# Designing a minibinder for a Streptococcus PqqD family protein

The target is a PqqD family protein from Streptococcus.

Target sequence: MFNKESKSRLKIIKQDTGAIVFDKNQGIYFQTNDVGVKILELLSKNESEEEIVSAISVAYSIEIDVAKQDVKDFIQSLKKGGL

Starting minibinder: SEEMERLMEELREINKRIAELLDELDEAGGEDEEIKRLLVKYAKRWVEVLEELDPEAAEKFKKALESPRAEAVPQQPLDPEKYEKFLEEIAKAQ

Backbone model:
């Protein structure tokens, strides 16, 4: 279940590329890449999905419709991983 | 096989170490750089062991981490019993 409280409970441990992400409440961890880390950081700042899409598109030179789908898929995967 | 069982046991030990280090980091307030370094070390070792056990899965993991798109490796449970189910799926793929 990914929401504002869930975003604040994630512990992000950066590595040379990407990060290890720990969710103590769900008792899980996962690894992600640099783009995923950026999405997580923006979510922690309470930026809207549209703001995140725009930031990712600019930061990584990704076409806006592709960035929109990528952000949507990534966030959805976080919610499903809340097993 | 003995080699597969050895690799599976190494994955169990890595998961145990990661869980212990995450608990220690939480107790330290999330700011211990040596614990963070060890977590990164074990996360990298995990990928190396997975590569020996299941090269196709390891390749997907590596590609996800290098991708220019937002990707995450499947979530891994810290609970040992749930982790055994993860290992069983790897073993079935062999």
């Amino acid at each position: 279940m990914f929401n504002k409280e869930s975003k604040s409970r994630l512990k992000i441990i950066k590595q040379d590329t990407g990060a290890i992400v720990f969710d103590k409440n769900q008792g899980i961890y996962f690894q992600t890449n640099d783009v995923g880390v950026k999405i997580l950081e923006l979510l922690s700042k309470n930026e809207s999905e549209e703001e995140i899409v725009s930031a990712i598109s600019v930061a990584y030179s990704i076409e806006i419709d592709v960035a929109k789908q990528d952000v949507k898929d990534f966030i959805q995967s976080l919610k499903k991983g809340g097993l | 096989s003995e080699e597969m069982e050895r690799l599976m046991e190494e994955l169990r030990e890595i998961n145990k170490r990661i869980a212990e280090l995450l608990d220690e980091l939480d107790e330290a307030g999330g700011e211990d750089e040596e614990i963070k370094r060890l977590l990164v070390k074990y996360a990298k070792r995990w990928v190396e062991v997975l590569e020996e056990l299941d090269p196709e899965a390891a390749e997907k993991f590596k590609k996800a981490l290098e991708s220019p798109r937002a990707e995450a490796v499947p979530q891994q449970p810290l609970d040992p019993e749930k982790y055994e189910k993860f290992l069983e799926e790897i073993a079935k793929a062999q």

Nothing here is measured in a lab: every structure and every effect on binding is a computer prediction.

## The binder's long loop

Q: What do R69H, A70E and Q76L do to the starting binder? R69 forms a salt bridge with the target's D70, A70 rests against its V35 and F74, and Q76 hydrogen-bonds to its Y29.

A: Predicted binding is weaker, and the starting sequence remains the working design. The variant cannot be placed reliably, but a lost salt bridge and a charge facing hydrophobic residues are plausible costs.

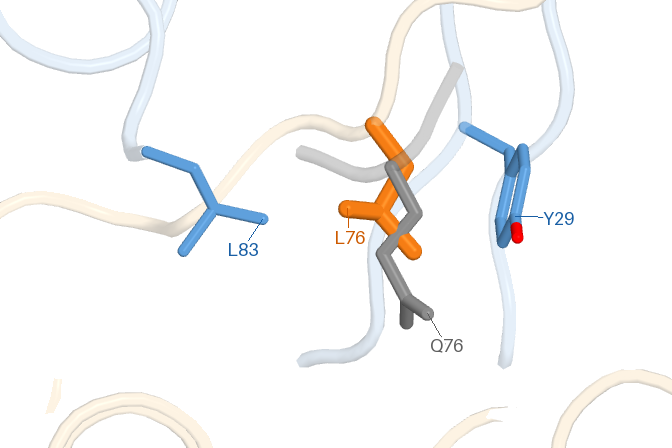
Q76L near the target's Y29 and L83, with the old side chain gray, the new one orange and target residues blue. Dashes in these pictures mark polar contacts in a single prediction; the text counts only contacts that most of the models share.

Q: How about N15I, A64T and P68G? N15 grazes the target's Y29, A64 makes a backbone hydrogen bond to its N33, and P68 brushes its V35 and I62.

A: The set is predicted to be harmful and is dropped. With the binding position uncertain, contacts offer no explanation, though glycine may loosen a loop that proline stiffens.

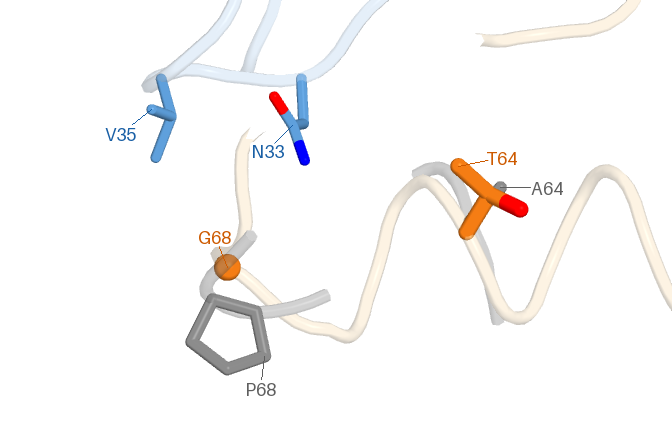
P68G and A64T beside the target's N33 and V35.

Q: What if Q76L comes with R69M and P77F? These replace the glutamine bonded to the target's Y29, the arginine paired with its D70, and a proline skimming its G27 and I28.

A: Predicted binding is much weaker, so nothing carries forward. No dependable arrangement emerges. As in the first step, position 69 loses its positive charge, which may contribute.

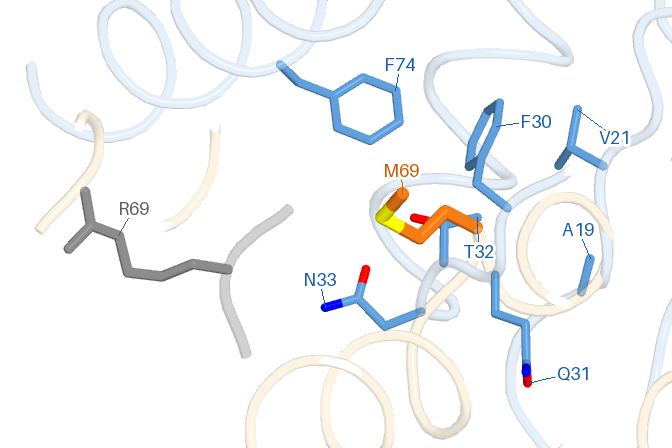
R69M, laid onto the earlier design's pose, near the target's F30, N33 and F74.

Q: And Q76L with A70P and Q75M? A70 meets the target's V35 and F74, Q75 lies against its I28, F30 and G81, and Q76 bonds to its Y29.

A: Predicted binding is much stronger, and this becomes the working design. P70 extends its reach to the target's I39 and D70, while M75 settles among F30, L78, G81 and L83. L76 gives up a side-chain hydrogen bond but keeps backbone pairing and packing with Y29. A stiffer loop with better hydrophobic coverage probably helps, and the earlier setbacks cannot simply be blamed on Q76L.

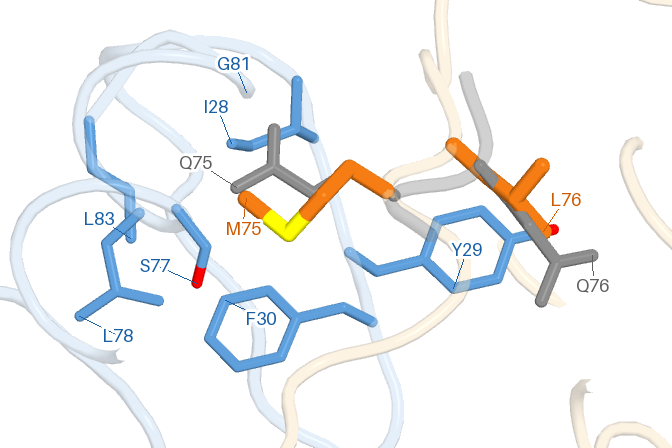
Q75M and Q76L with the target's I28, Y29, F30, L78 and L83.

Q: What follows from A57Y, L65A and M75P? A57 makes no lasting contact, L65 leans on the target's Q31 and T32, and M75 covers the patch around its F30.

A: The combination is predicted to be harmful and is set aside. Y57 stays out of the interface and A65 makes only faint contact. P75 touches the target's I28 and G81 but misses F30, L78 and L83, suggesting that proline is too short here.

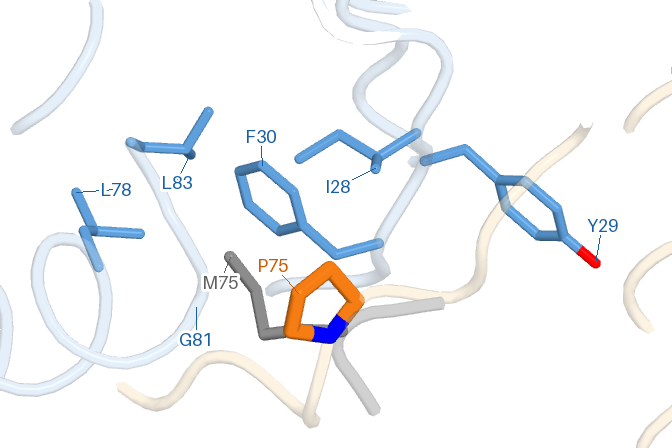
M75P facing the target's I28, F30, L78 and L83.

## Along the target's strands

Q: What happens with K44Y, K62R and V73T? K44 grazes the target's Q15, K62 has no regular partner, and V73 pairs backbones with the target's Q31.

A: Predicted binding is stronger, and all three join the working design. T73 keeps the pairing and adds packing and a hydrogen bond to Q31's backbone. Y44 touches the target only lightly, and R62 still has no partner. Threonine, shaped like valine but carrying a hydroxyl, is a plausible contributor, though its effect is not isolated.

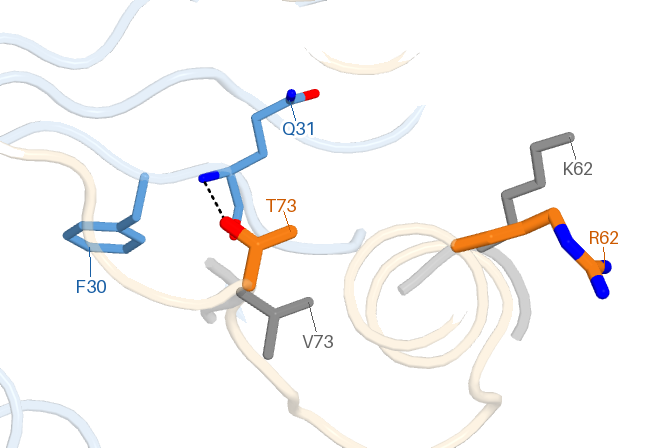
V73T and K62R, shown with the target's F30 and Q31.

Q: What is the effect of L39A, L76A and L78G? The binder's L39 sits against the target's I13, while its L76 and L78 pack and pair backbones with the target's Y29 and G27, respectively.

A: Predicted binding is far weaker, and the leucines stay. The small replacements merely brush the target, and backbone pairing disappears at binder positions 73, 76 and 78. The leucines probably both bury surface and hold the loop against the target's strand.

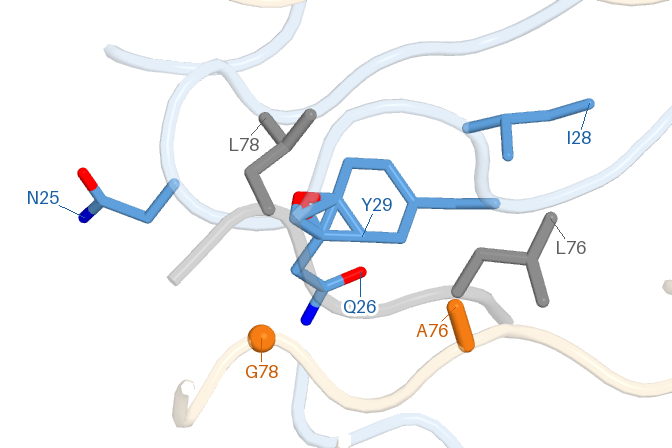
L78G and L76A near the target's Q26, I28 and Y29, with the old binder laid onto the new pose.

Q: How do P70A, E71K and M75F fare? P70 nestles among the target's V35, I39, D70 and F74, E71 makes a backbone hydrogen bond to its T32, and M75 spans its I28 to L83 patch.

A: They are predicted to be very harmful and are discarded. The binder shifts: A70 loses the target's I39 and D70, F75 loses L83, and K71 keeps the bond. Alanine may underfill its site, and a rigid ring may fit less easily than methionine.

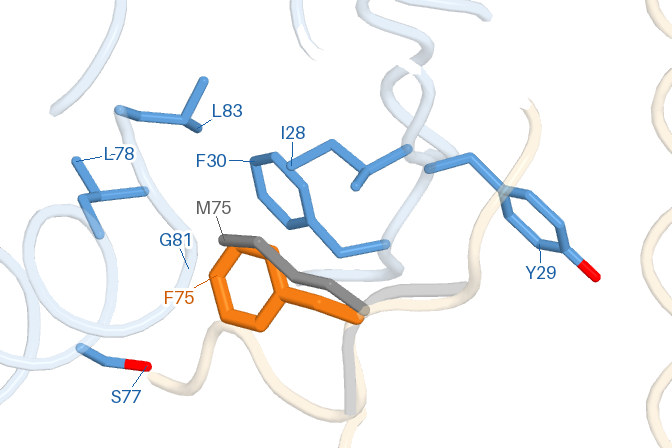
M75F among the target's I28, F30, L78 and L83.

Q: What about G30D, L65A and D79T? G30 lies at the fringe of the target's K11, L65 contacts its Q31 and T32, and D79 just reaches its G27.

A: The trio is predicted to be helpful and enters the working design. D30 forms a salt bridge with K11, T79 rests on G27, and A65 retains Q31. The binder's Y44 now also meets the target's I20. The added charge pair is a likely benefit, while L65A, present in an earlier weaker variant too, cannot be judged alone.

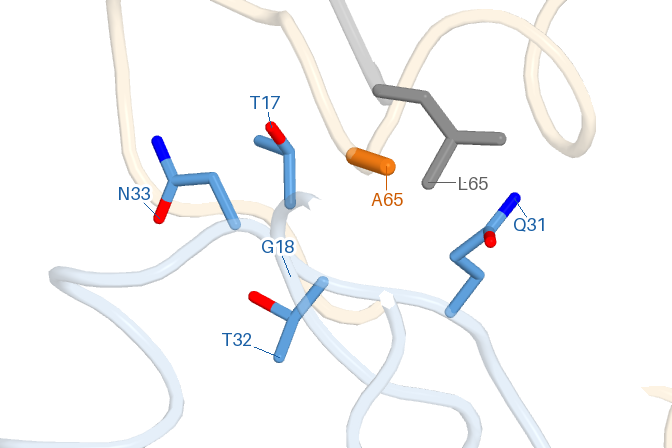
L65A with the target's T17, Q31, T32 and N33.

Q: What comes of Y44M, E71N and P77I? Y44 contacts the target's I20 and hydrogen-bonds to its Q31, E71 bonds through its backbone to the target's T32, and P77 skims G27 and Y29 on the target.

A: Predicted binding is much weaker, leaving the working design unchanged. N71 keeps its bond and I77 remains peripheral. M44 holds I20 but loses the bond to Q31, and the binder's F61 parts from I20 and Y29. Tyrosine may help organize this cluster.

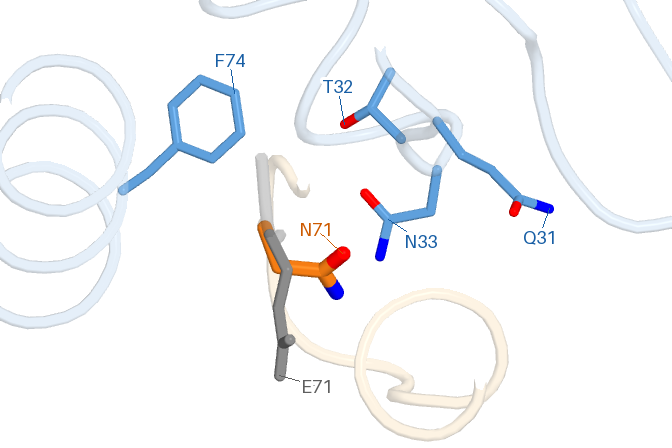
E71N near the target's Q31, T32, N33 and F74.

## The flanks of the interface

Q: What do the aromatic substitutions K36W, R69Y and L76Y bring? K36 lies on the target's I13, R69 forms salt bridges with its D70 and D73, and L76 sits along its Y29.

A: This step is predicted to be very harmful and is not kept. W36 and Y76 preserve the old contacts, but Y69 retains only a backbone hydrogen bond to the target's N33. The missing charge beside an acidic patch is the clearest suspect, consistent with the histidine and methionine variants.

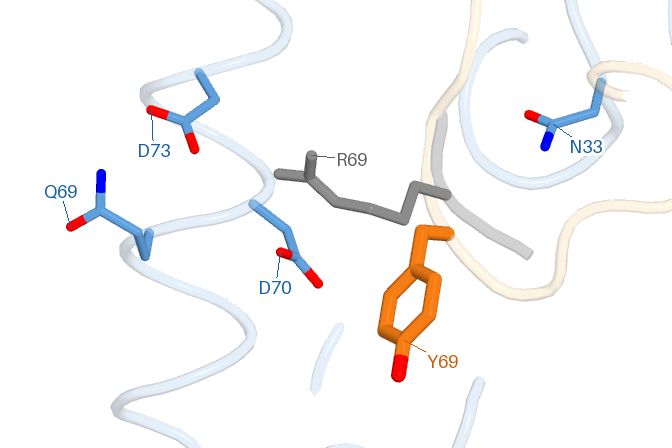
R69Y beside the target's N33, D70 and D73.

Q: And P68K, A72Y and L78W? P68 brushes the target's N33, A72 meets its F30 and F74, and the binder's L78 fits among the target's F22, G27, I28 and Y29.

A: Predicted binding is far weaker, so the working design stands. K68 makes little contact, Y72 additionally reaches the target's S77 and L78, and W78 trades F22 for K24. The binder's V40 and F61 both lose the target's I20, so the large rings may be displacing the helices.

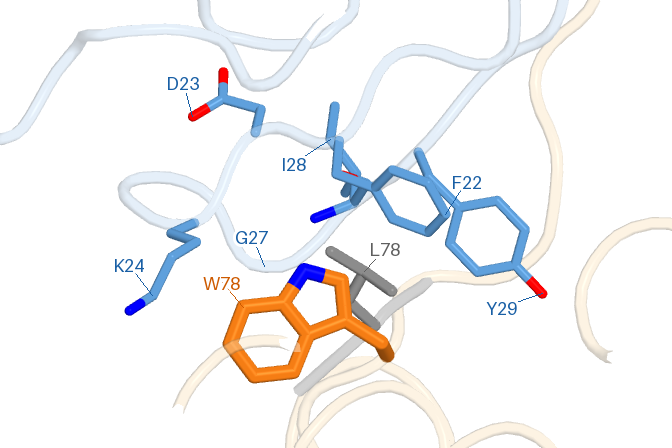
L78W among the target's F22, K24, G27, I28 and Y29.

Q: What happens with D26E, W46F and A65L? D26 forms salt bridges with the target's K11 and K24, W46 grazes its Y29, and A65 touches its Q31.

A: Predicted binding is weaker, and the set is dropped. E26 still touches both lysines but forms a salt bridge only with K24. F46 remains marginal, and L65 finds no additional partner. Aspartate's shorter reach may suit the lysine pair better.

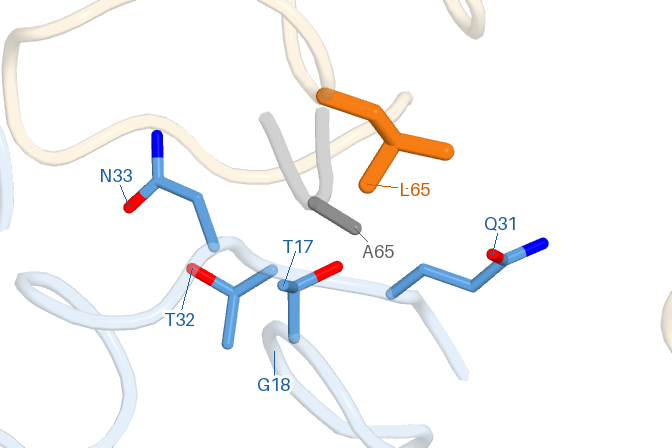
A65L alongside the target's T17, Q31, T32 and N33.

## Around the target's I20, Y29 and Q31

Q: How do Y44T, L76M and K82N compare? Y44 links the target's I20 and Q31, L76 lies along its Y29, and K82 contacts its G27 and bonds to the backbone of its Q26.

A: Together they are predicted to be harmful and are left behind. M76 adds contact with Q31, and N82 bonds to the backbones of Q26 and G27. However, T44 falls out of contact and the binder's F61 loses the target's I20, Y29 and F30, probably outweighing those gains.

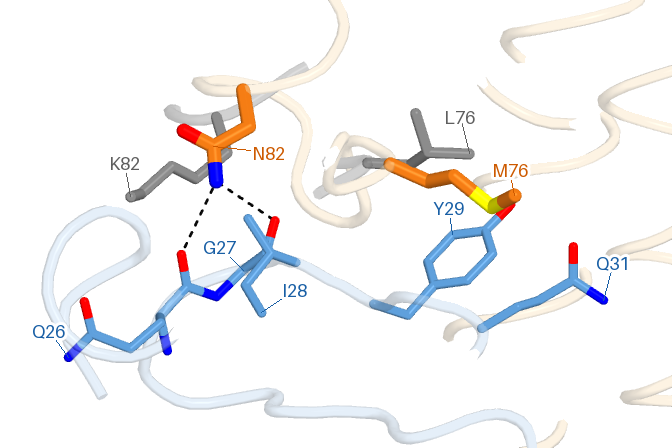
L76M and K82N with the target's Q26, G27, Y29 and Q31.

Q: What about Y44F, A64P and P77D? Y44 offers its hydroxyl to the target's Q31, A64 rests against that same glutamine, and P77 lightly touches the target's G27 and Y29.

A: Predicted binding is much weaker, and none is adopted. P64 adds the target's T32 and D77 meets its I28. F44 keeps I20 but cannot make the hydrogen bond, and the binder's F61 again loses packing. The hydroxyl may matter, though proline could also distort the third helix.

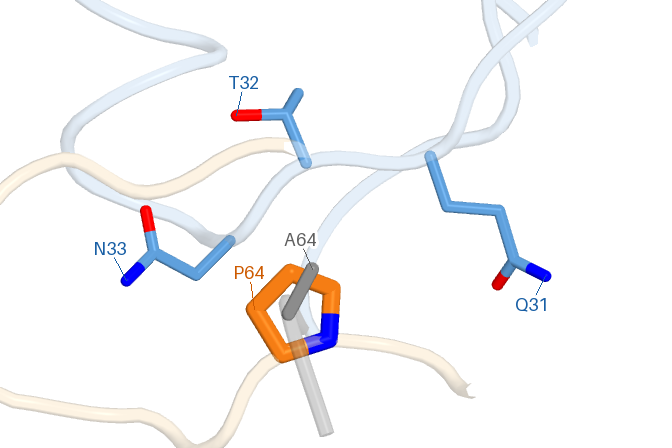
A64P next to the target's Q31, T32 and N33.

Q: What do F61S, P70T and A72L do? F61 contacts the target's I20, Y29, F30 and Q31, P70 sits among its V35, I39, D70 and F74, and A72 meets its F30 and F74.

A: They are predicted to be very harmful, so the working design holds. S61 loses touch with the target, T70 loses D70, and the binder's Y44, A64 and A65 lose contacts with Q31. L72 gains the target's S77 and L78, apparently too little to offset removing a central aromatic ring.

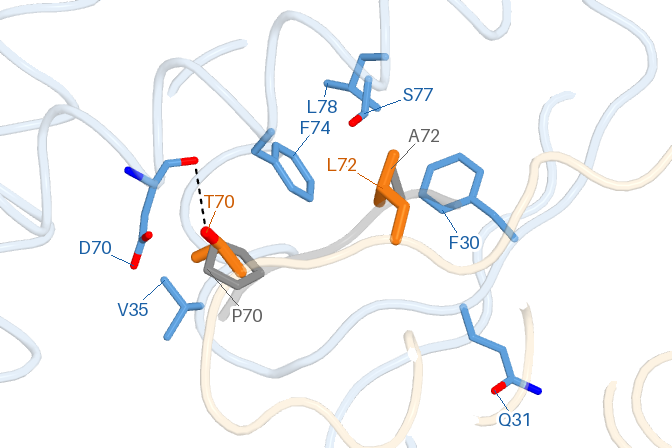
P70T and A72L with the target's F30, V35, D70, F74 and L78.

## The target's F22 and G27 region

Q: What follows from K36P, S67N and L78E? K36 rests on the target's I13, S67 makes a backbone hydrogen bond to its N33, and the binder's L78 covers the target's F22 and G27 through Y29.

A: Predicted binding is far weaker, and the set is discarded. P36 and N67 keep their contacts, but E78 retains only I28 and loses backbone pairing. Salt bridges from the binder's D23 and D30 also vanish. A charge likely suits this hydrophobic site poorly, and proline may strain the second helix.

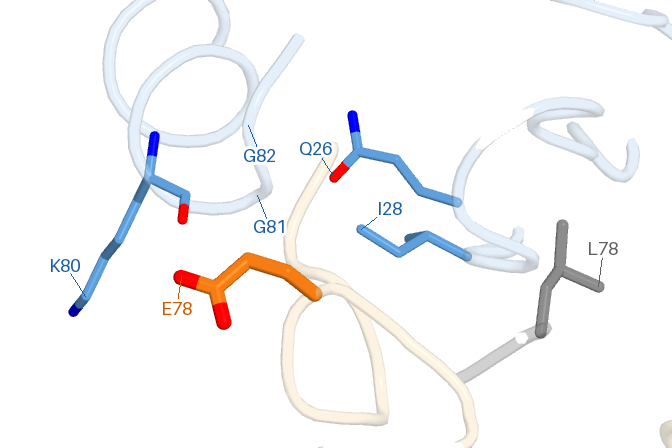
L78E near the target's Q26, I28 and G81, with the old binder laid onto the new pose.

Q: How about E66T, E71S and L78I? E66 grazes the target's T17, E71 bonds through its backbone to the target's T32, and the binder's L78 occupies the site beside the target's F22.

A: The step is predicted to be harmless, but with no clear gain the working design stays. T66 remains peripheral, S71 keeps the backbone bond, and I78 reproduces leucine's contacts. Similar size and hydrophobicity probably let isoleucine stand in.

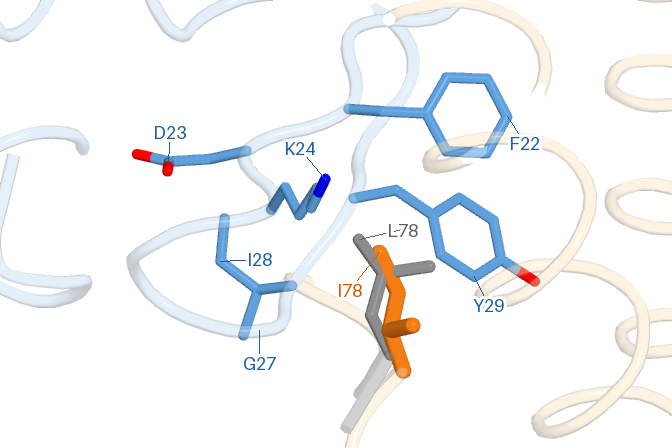
L78I with the target's F22, G27, I28 and Y29.

## What this target wants from a binder

The best design carries G30D, K44Y, K62R, L65A, A70P, V73T, Q75M, Q76L and D79T. It has a confidently modelled interface and much stronger predicted binding than the start.

Final sequence: SEEMERLMEELREINKRIAELLDELDEAGDEDEEIKRLLVKYAYRWVEVLEELDPEAAEKFRKAAESPRPEATPMLPLTPEKYEKFLEEIAKAQ

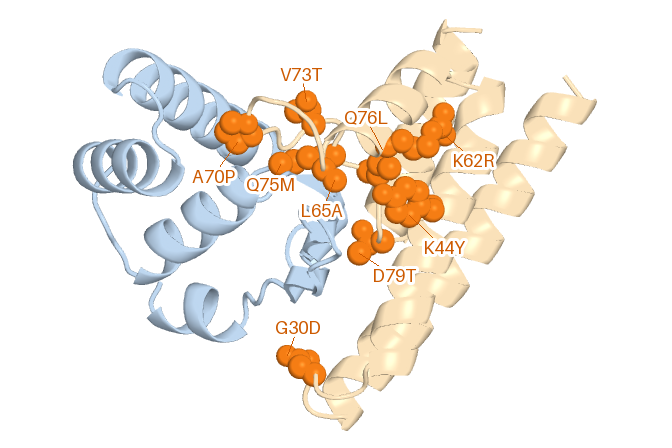
The whole final complex, with the target pale blue, the binder pale orange and side chains that differ from the start as orange spheres.

Because substitutions come in groups, preferences at single positions are inferences. The predictions favor a binder loop that pairs backbones with the target's G27 and Y29, with leucine at binder position 76 and leucine or isoleucine at 78. Compact P70 suits the target's V35, I39 and F74, and flexible, hydrophobic M75 suits the patch around its F30. From the binder's helices, aromatic F61 and hydroxyl-bearing Y44 cover the target's I20 and Q31, while L39 covers its I13 and F22.

At the edges, the predictions favor complementary charges: binder R69 against the target's D70 and D73, and aspartates at binder positions 26 and 30 by the target's lysines, K11 and K24. They disfavor variants that remove that arginine, shrink the hydrophobic anchors, replace P77, enlarge A72, or put a charge or a bulky ring at binder position 78.